Interviewer: The target is an alpha/beta hydrolase from an unclassified Streptomyces, possibly just one domain: MTGLHVAEAGASGPLLLCLHGIGSSSAAFAPQLEGLAAHARVLAWDAPGYGRSPDPEAPLDLDGFADAAAGVIRARGSSAHVLGVSWGGVIALRLATRHPDLVDSVIVADSSAGSGT

The starting design is a 69-residue minibinder: MKIKGEKLGKWRILKIYPGEDEEPVSLIYGKKEDLEKAIEFFYQFYLLNKKFSKSTFEEVKKEAKKESE

Modelled complex:
Amino acid sequence: MTGLHVAEAGASGPLLLCLHGIGSSSAAFAPQLEGLAAHARVLAWDAPGYGRSPDPEAPLDLDGFADAAAGVIRARGSSAHVLGVSWGGVIALRLATRHPDLVDSVIVADSSAGSGT
Amino acid sequence: MKIKGEKLGKWRILKIYPGEDEEPVSLIYGKKEDLEKAIEFFYQFYLLNKKFSKSTFEEVKKEAKKESE
Repeated sequence: MTGLHVAEAGASGPLLLCLHGIGSSSAAFAPQLEGLAAHARVLAWDAPGYGRSPDPEAPLDLDGFADAAAGVIRARGSSAHVLGVSWGGVIALRLATRHPDLVDSVIVADSSAGSGT
Repeated sequence: MKIKGEKLGKWRILKIYPGEDEEPVSLIYGKKEDLEKAIEFFYQFYLLNKKFSKSTFEEVKKEAKKESE
């Protein structure tokens, strides 16, 4: 998946990819974009079908979201630390499982895991 | 606050329980250097959202050194 909207801040340092929760967008990470730019290259995505990112041609499963996140990382560097909030934490864990070479670490925060998943 | 470490294959998991009424945070990492950076990002996330004190961060750093052995 290409053409995703990704809010970016920072010029050097490790990559930090931020994945938002359900019904949210990259805007949720304004504090990180503003507060961490001196120490990291912060990437806050709009997931496929969210915010300013285009809808996917067909509904994505969790592997599809993980693969899209992998594409965001590959476009900017060789690996990233991944911060996932709520639903974004679920994607972050799948990303680490499917693409372990792209993931330096995962931070799962405010995880109210969705029911049944 | 409670902190627990687990190992799962090549991944290590540091679970942080901030308090009785708060959701735990998981830090997943492979190398010690990655854990140190993950802790910095975790702390800044929670500092910016005003959830954790500086003393909480120092406890996490101390426990992370023990878990990286």

How do they meet?

Designer: The binder's third strand pairs with the target strand carrying V106 and V108. Its first helix lies across a largely hydrophobic target surface that includes L16, L36, L83 and I107. All structures and outcomes here are computed rather than measured, so real binding may differ.

Interviewer: Take that as the working design. With I28V and L48V, is binding up, down or flat?

Designer: Up, in the prediction, so both edits enter the working design. On the third strand, V28 keeps the backbone hydrogen bond to target V106 but no longer reaches target L93. On the helix, V48 stays against target P31 and leaves target G35. Binder F41 gains contact with target L36 and I107. Smaller side chains may let the binder settle better, though neither edit is isolated.

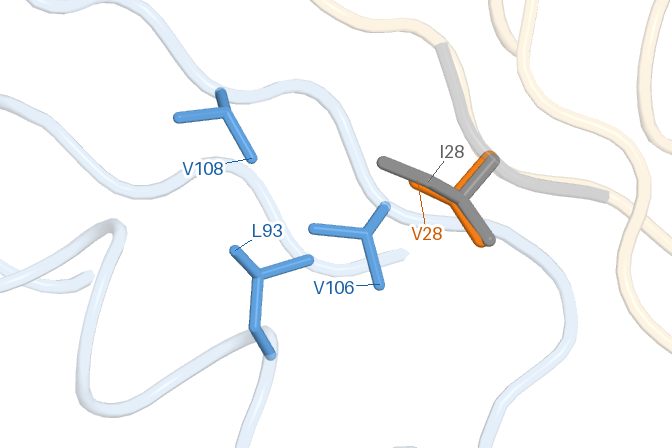
I28V is shown with the old side chain in gray, the new one in orange, and target L93, V106 and V108 in blue. Throughout, dashed lines are the polar contacts of just the one model drawn; the text counts only contacts that most of the models share.

Interviewer: After S26N and F45N, does binding go down?

Designer: Yes, predicted binding drops. Strand residue 26 still pairs with target V108. On the helix, F45 rests against target L83, V85 and A109, whereas N45 hydrogen-bonds to target Q32. That bond probably cannot repay the lost hydrophobic packing.

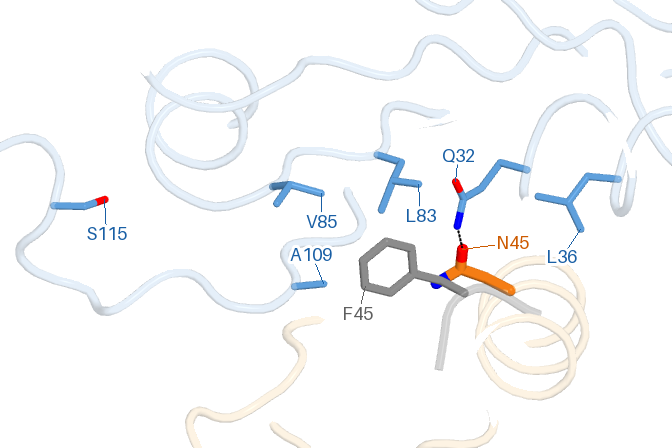
F45N is shown with target Q32, L83, V85 and A109.

Interviewer: Would you keep or drop L27Y with F45Q?

Designer: Drop it; predicted binding suffers badly. In the working design, L27 touches target I107 and F45 covers the patch around target L83. Both replacements are more polar, which may suit those surfaces poorly, but the binder cannot be placed reliably, so its new contacts are unknown.

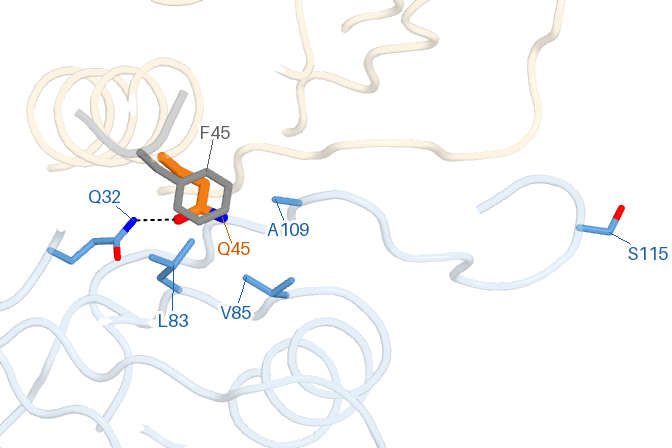
F45Q appears with target Q32, L83, V85 and A109.

Interviewer: Tighter or looser after Y29S, D34H and F45N?

Designer: Far looser, as modelled, with no dependable arrangement. Strand residue Y29 only grazes the target, while helix residue D34 lies against target H81 and D104. Removing its negative charge could ease repulsion from that aspartate, but losing the F45 ring may outweigh any benefit.

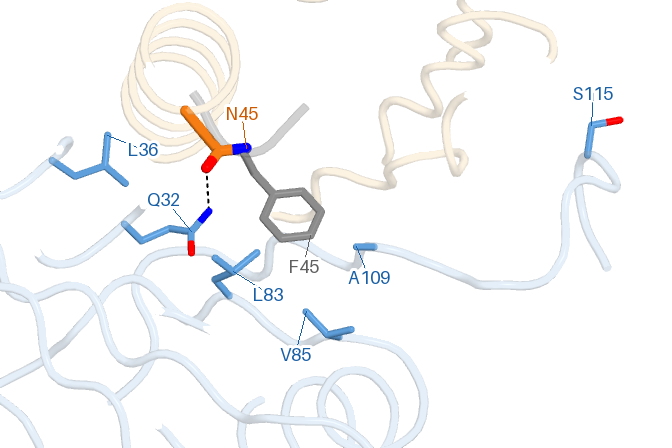
F45N is drawn with target Q32, L36, L83 and V85.

Interviewer: How do V25I, F41L and F42M alter the interaction?

Designer: It is predicted to be greatly enhanced, and all three join the working design. On the helix, L41 keeps target L16 and H81, gives up target L36, A40 and I107, and picks up target H39. Positions 25 and 42 only skim the target strand, before and after. Elsewhere, binder E23 gains a hydrogen bond to target S111, and binder K37 to the backbone of target H39, while binder Q44 loses its bonds to target P31 and Q32. The smaller leucine may let the helix reseat, but the credit belongs to the group.

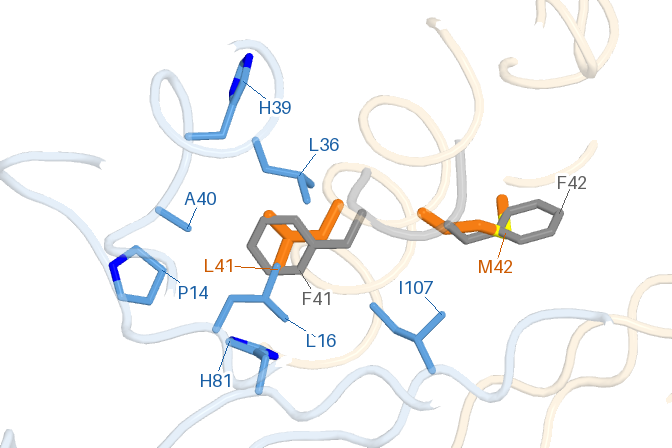
F41L and F42M are shown with target L16, L36, H39, H81 and I107.

Interviewer: Up, down or flat for S26I with F45Y?

Designer: Sharply down, by prediction. I26 preserves the pairing with target V108. F45 now nestles among target F29, Q32, L36, L83 and A113; tyrosine keeps Q32 and L83 there and adds A109, but loses the rest. Binder E23 also releases target S111. The pocket may have little room for an added hydroxyl.

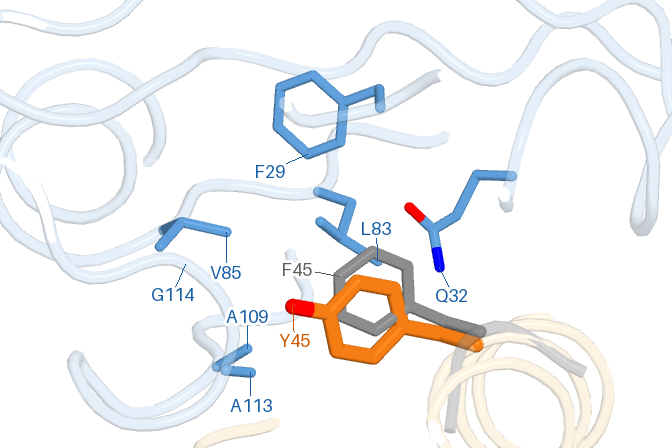
F45Y appears with target F29, Q32, L83, A109 and A113.

Interviewer: Does binding fall after L8V and E23P?

Designer: Yes, it is expected to fall steeply. Position 8, on the first strand, has no lasting target contact either way. Loop residue E23 hydrogen-bonds to both the side chain and backbone of target S111. Proline still touches target D110, but its side chain cannot form those bonds, a plausible cause.

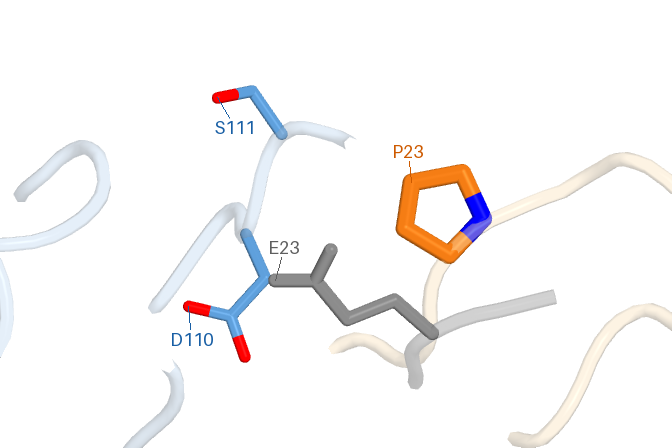
E23P is shown with target D110 and S111.

Interviewer: Keep or drop Y46K with K51H?

Designer: Drop it; computed binding is much weaker. Helix residue Y46 hydrogen-bonds to target D110 and leans on target A113, while loop residue K51 forms a salt bridge with the same aspartate. Neither replacement holds a steady contact, so a lysine at 46 apparently cannot stand in for the one at 51.

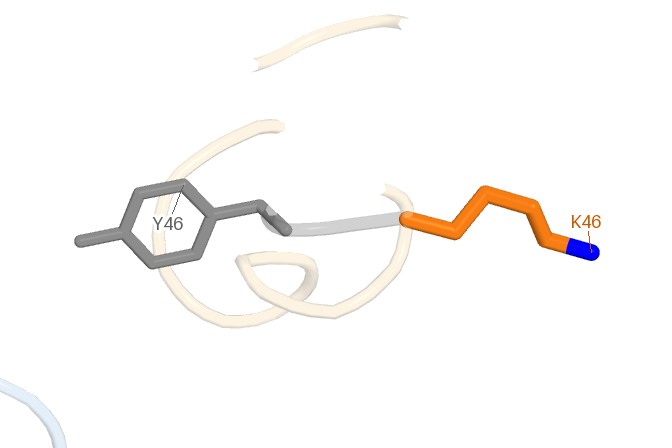
Y46K is shown with the old binder laid onto the new pose, and no target residue near enough to draw.

Interviewer: Tighter or looser with E23P and F45Y together?

Designer: Much looser, in the prediction. P23 touches target D110 and S111 without hydrogen bonding, and Y45 loses target F29, L36 and A113. Binder E40 and L41 also part from target H39, suggesting that the disturbance spreads along the helix.

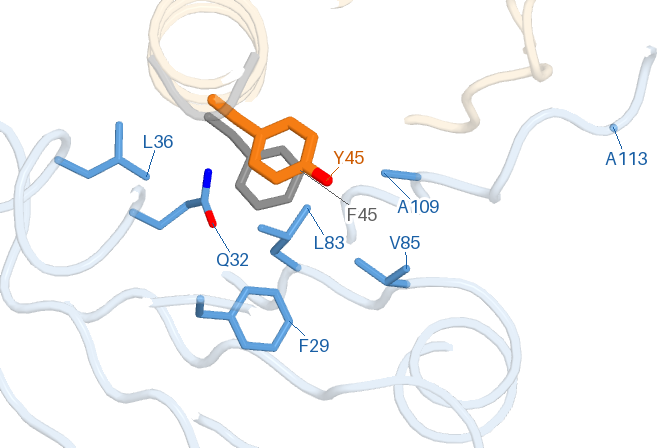
F45Y is drawn with target F29, L36, L83 and A113.

Interviewer: What do F45Y and N49E do to the interaction?

Designer: It is greatly diminished, as modelled. Helix position 49, previously without a steady partner, now hydrogen-bonds to target Q32. But Y45 again loses part of the pocket, and binder E23 loses its bonds to target S111. The new bond seems insufficient compensation.

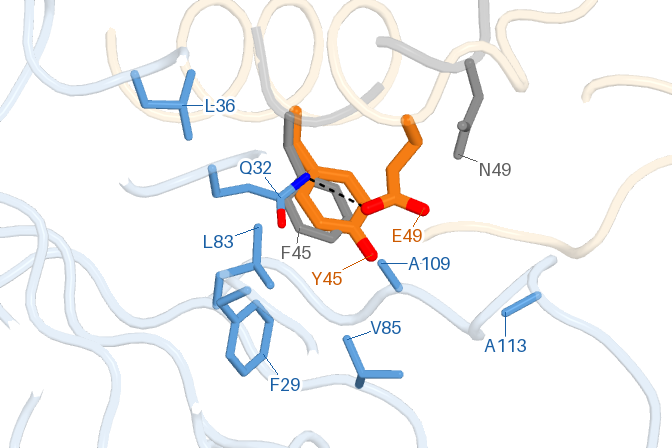
F45Y and N49E appear with target F29, Q32, L36 and L83.

Interviewer: Is binding up, down or flat with L27A, K37Y and M42Q?

Designer: Far down, by prediction, and the binder's placement becomes uncertain. Alanine shortens the strand side chain that meets target I107. Tyrosine replaces a helix lysine that touches target P14 and H81 and bonds to target H39. M42 only brushes the target. Any of the edits could matter, and there are no reliable new contacts to decide.

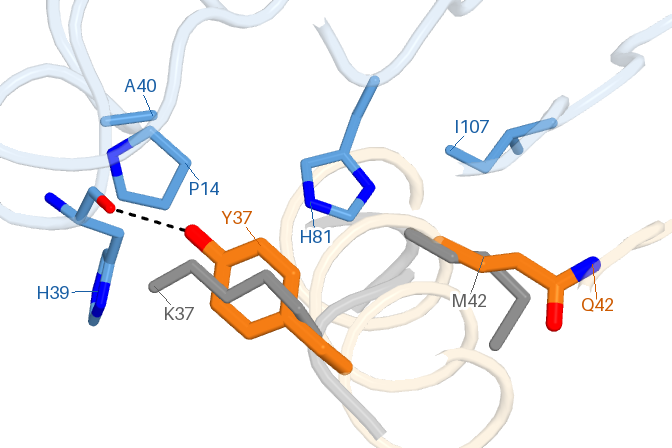
K37Y and M42Q are shown with target P14, H39, H81 and I107.

Interviewer: Does binding decline after E20P, S26I and F45Y?

Designer: Yes, a large decline is predicted. Loop position 20 stays unengaged, and I26 maintains the strand pairing. Y45 finds a hydrogen bond to target D110 but loses target F29, L36 and A113, and binder E23 stops bonding to target S111. Even with a polar partner, tyrosine seems a poor substitute.

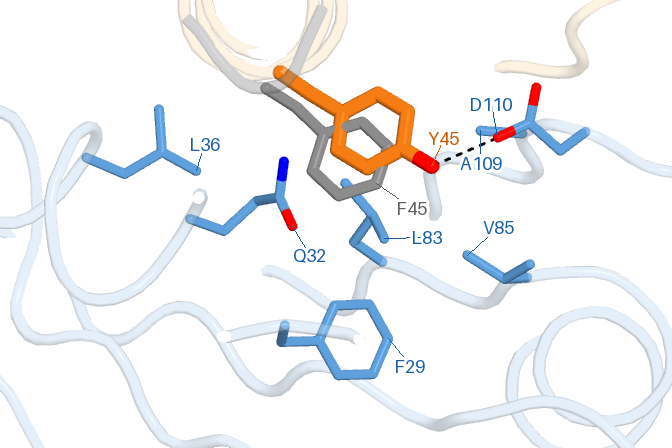
F45Y is shown with target F29, Q32, L83 and D110.

Interviewer: Would you keep or drop the design with E23P, S26I and F45Y?

Designer: Drop it; expected binding suffers heavily. I26 keeps its backbone bond to target V108, but P23 leaves target S111 and Y45 leaves target F29, L36 and A113. Intact strand pairing apparently does not make up for those losses.

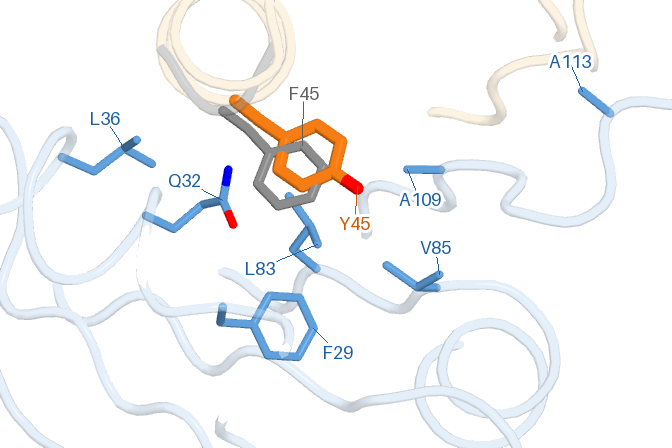
F45Y appears with target F29, L36, A109 and A113.

Interviewer: Tighter or looser after E23P, E36I and F45Y?

Designer: Far looser, as computed. Binder helix position 36 has no persistent target contact as glutamate or isoleucine. The likelier causes are P23 giving up target S111 and Y45 slipping away from target F29, L36 and A113.

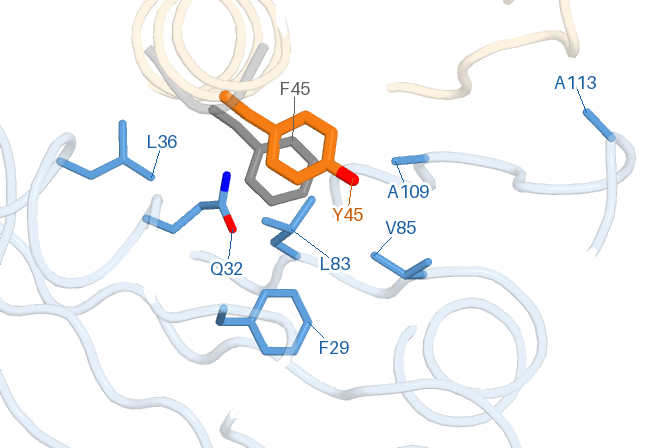
F45Y is drawn with target F29, Q32, L36 and L83.

Interviewer: How do W11I and N49L change the interaction?

Designer: It is predicted to weaken greatly, leaving no trustworthy placement. W11, on the second strand, covers target A96, P100 and V103, while N49 has no regular partner. Isoleucine probably cannot span the surface that tryptophan's broad ring does, though N49L may contribute too.

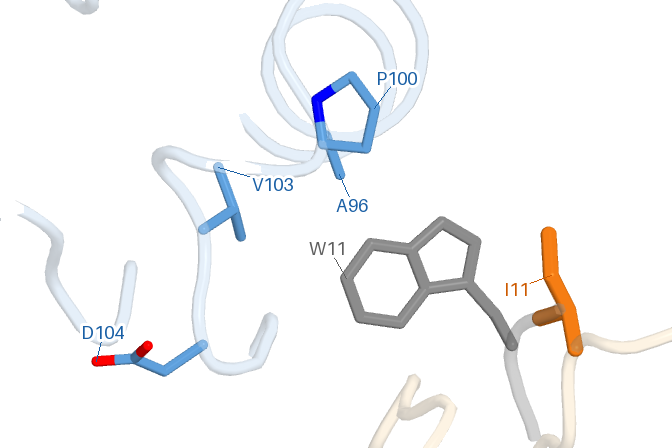
W11I is shown with target A96, P100, V103 and D104.

Interviewer: Up, down or flat with F45Q, Y46I and V48I?

Designer: Down a long way, in the prediction. Q45 scarcely reaches the pocket that phenylalanine fills. I46 lacks tyrosine's ring and hydroxyl, and loses target D110 and A113. Position 48 trades target P31 and Q32 for target G35. This whole stretch of helix appears to lose much of its grip.

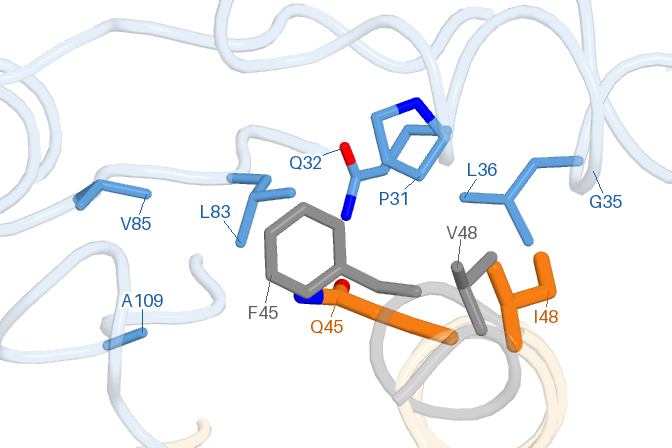
F45Q and V48I appear with target P31, Q32, G35, L36 and L83.

Interviewer: Does binding go down with E23P, F45Y and K54E?

Designer: Yes, modelled binding drops sharply. Position 54, on the second helix, has no stable target contact with either charge. P23 loses target S111, Y45 retains just target Q32 and L83, and binder Y46 loses its bond to the backbone of target D110. Those changes seem more telling than the charge reversal.

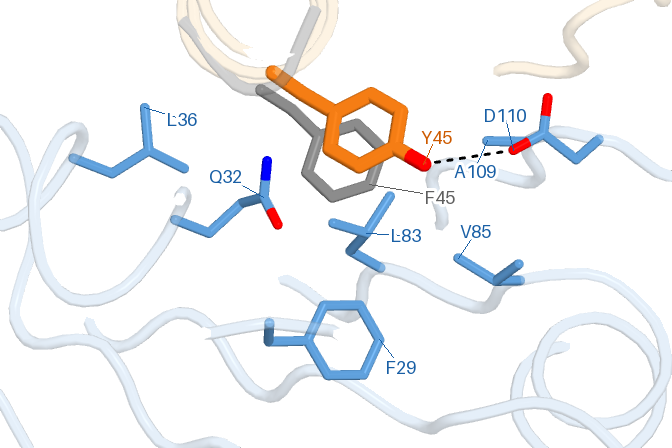
F45Y is shown with target Q32, L36, L83 and D110.

Interviewer: Keep or drop E23K, Q44L and F45T?

Designer: Drop it; predicted binding is far poorer. K23 touches target D110 without forming a salt bridge and loses the bonds to target S111. On the helix, L44 gains packing against target L36 but cannot hydrogen-bond to target H39 as glutamine does. T45 merely grazes target Q32 and L36, probably being too small for the pocket.

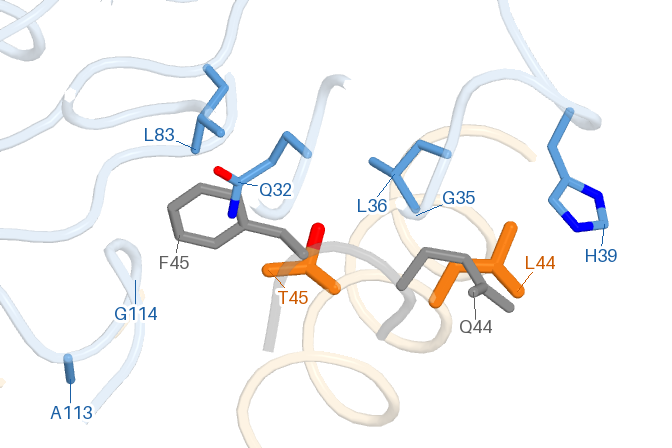
F45T and Q44L are drawn with target Q32, L36, H39 and L83.

Interviewer: Which design comes out best overall?

Designer: The working design carrying V25I, I28V, F41L, F42M and L48V, which is predicted to bind far better than the start: MKIKGEKLGKWRILKIYPGEDEEPISLVYGKKEDLEKAIELMYQFYLVNKKFSKSTFEEVKKEAKKESE

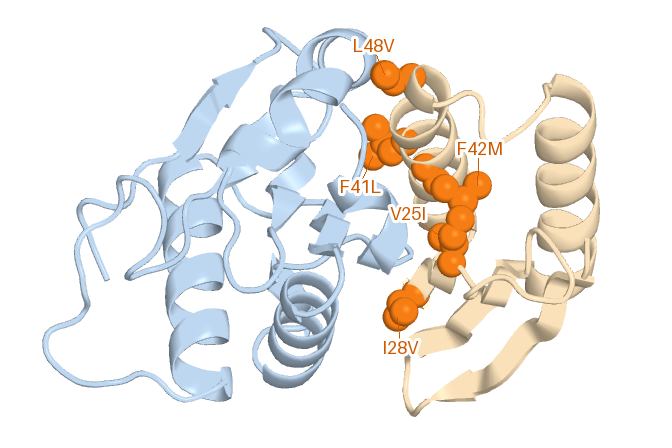
The whole final complex shows the target in pale blue and the binder in pale orange, with side chains that differ from the start as orange spheres.

Interviewer: What does this target want from a binder?

Designer: The predictions favor a paired strand beside a helix with a closely fitting hydrophobic face. Binder positions 26 and 28 supply backbone bonds to target V108 and V106, binder L27 and A38 cover target I107, and a broad ring at 11 covers the patch around target P100. Phenylalanine at 45 fills the pocket lined by target F29, L36 and L83. Modest aliphatic side chains at 28, 41 and 48 accompany the predicted gains.

Around that core, they favor specific polar partners: glutamate at 23 for target S111, tyrosine at 46 and lysine at 51 for target D110, and binder K37, E40 and Q44 for target H39.

They disfavor designs with tyrosine or smaller polar residues at 45, proline or lysine at 23, a smaller side chain at 11, replacements for L27, or loss of the partners for target D110. Because edits always come in groups, each preference for a single position remains an inference.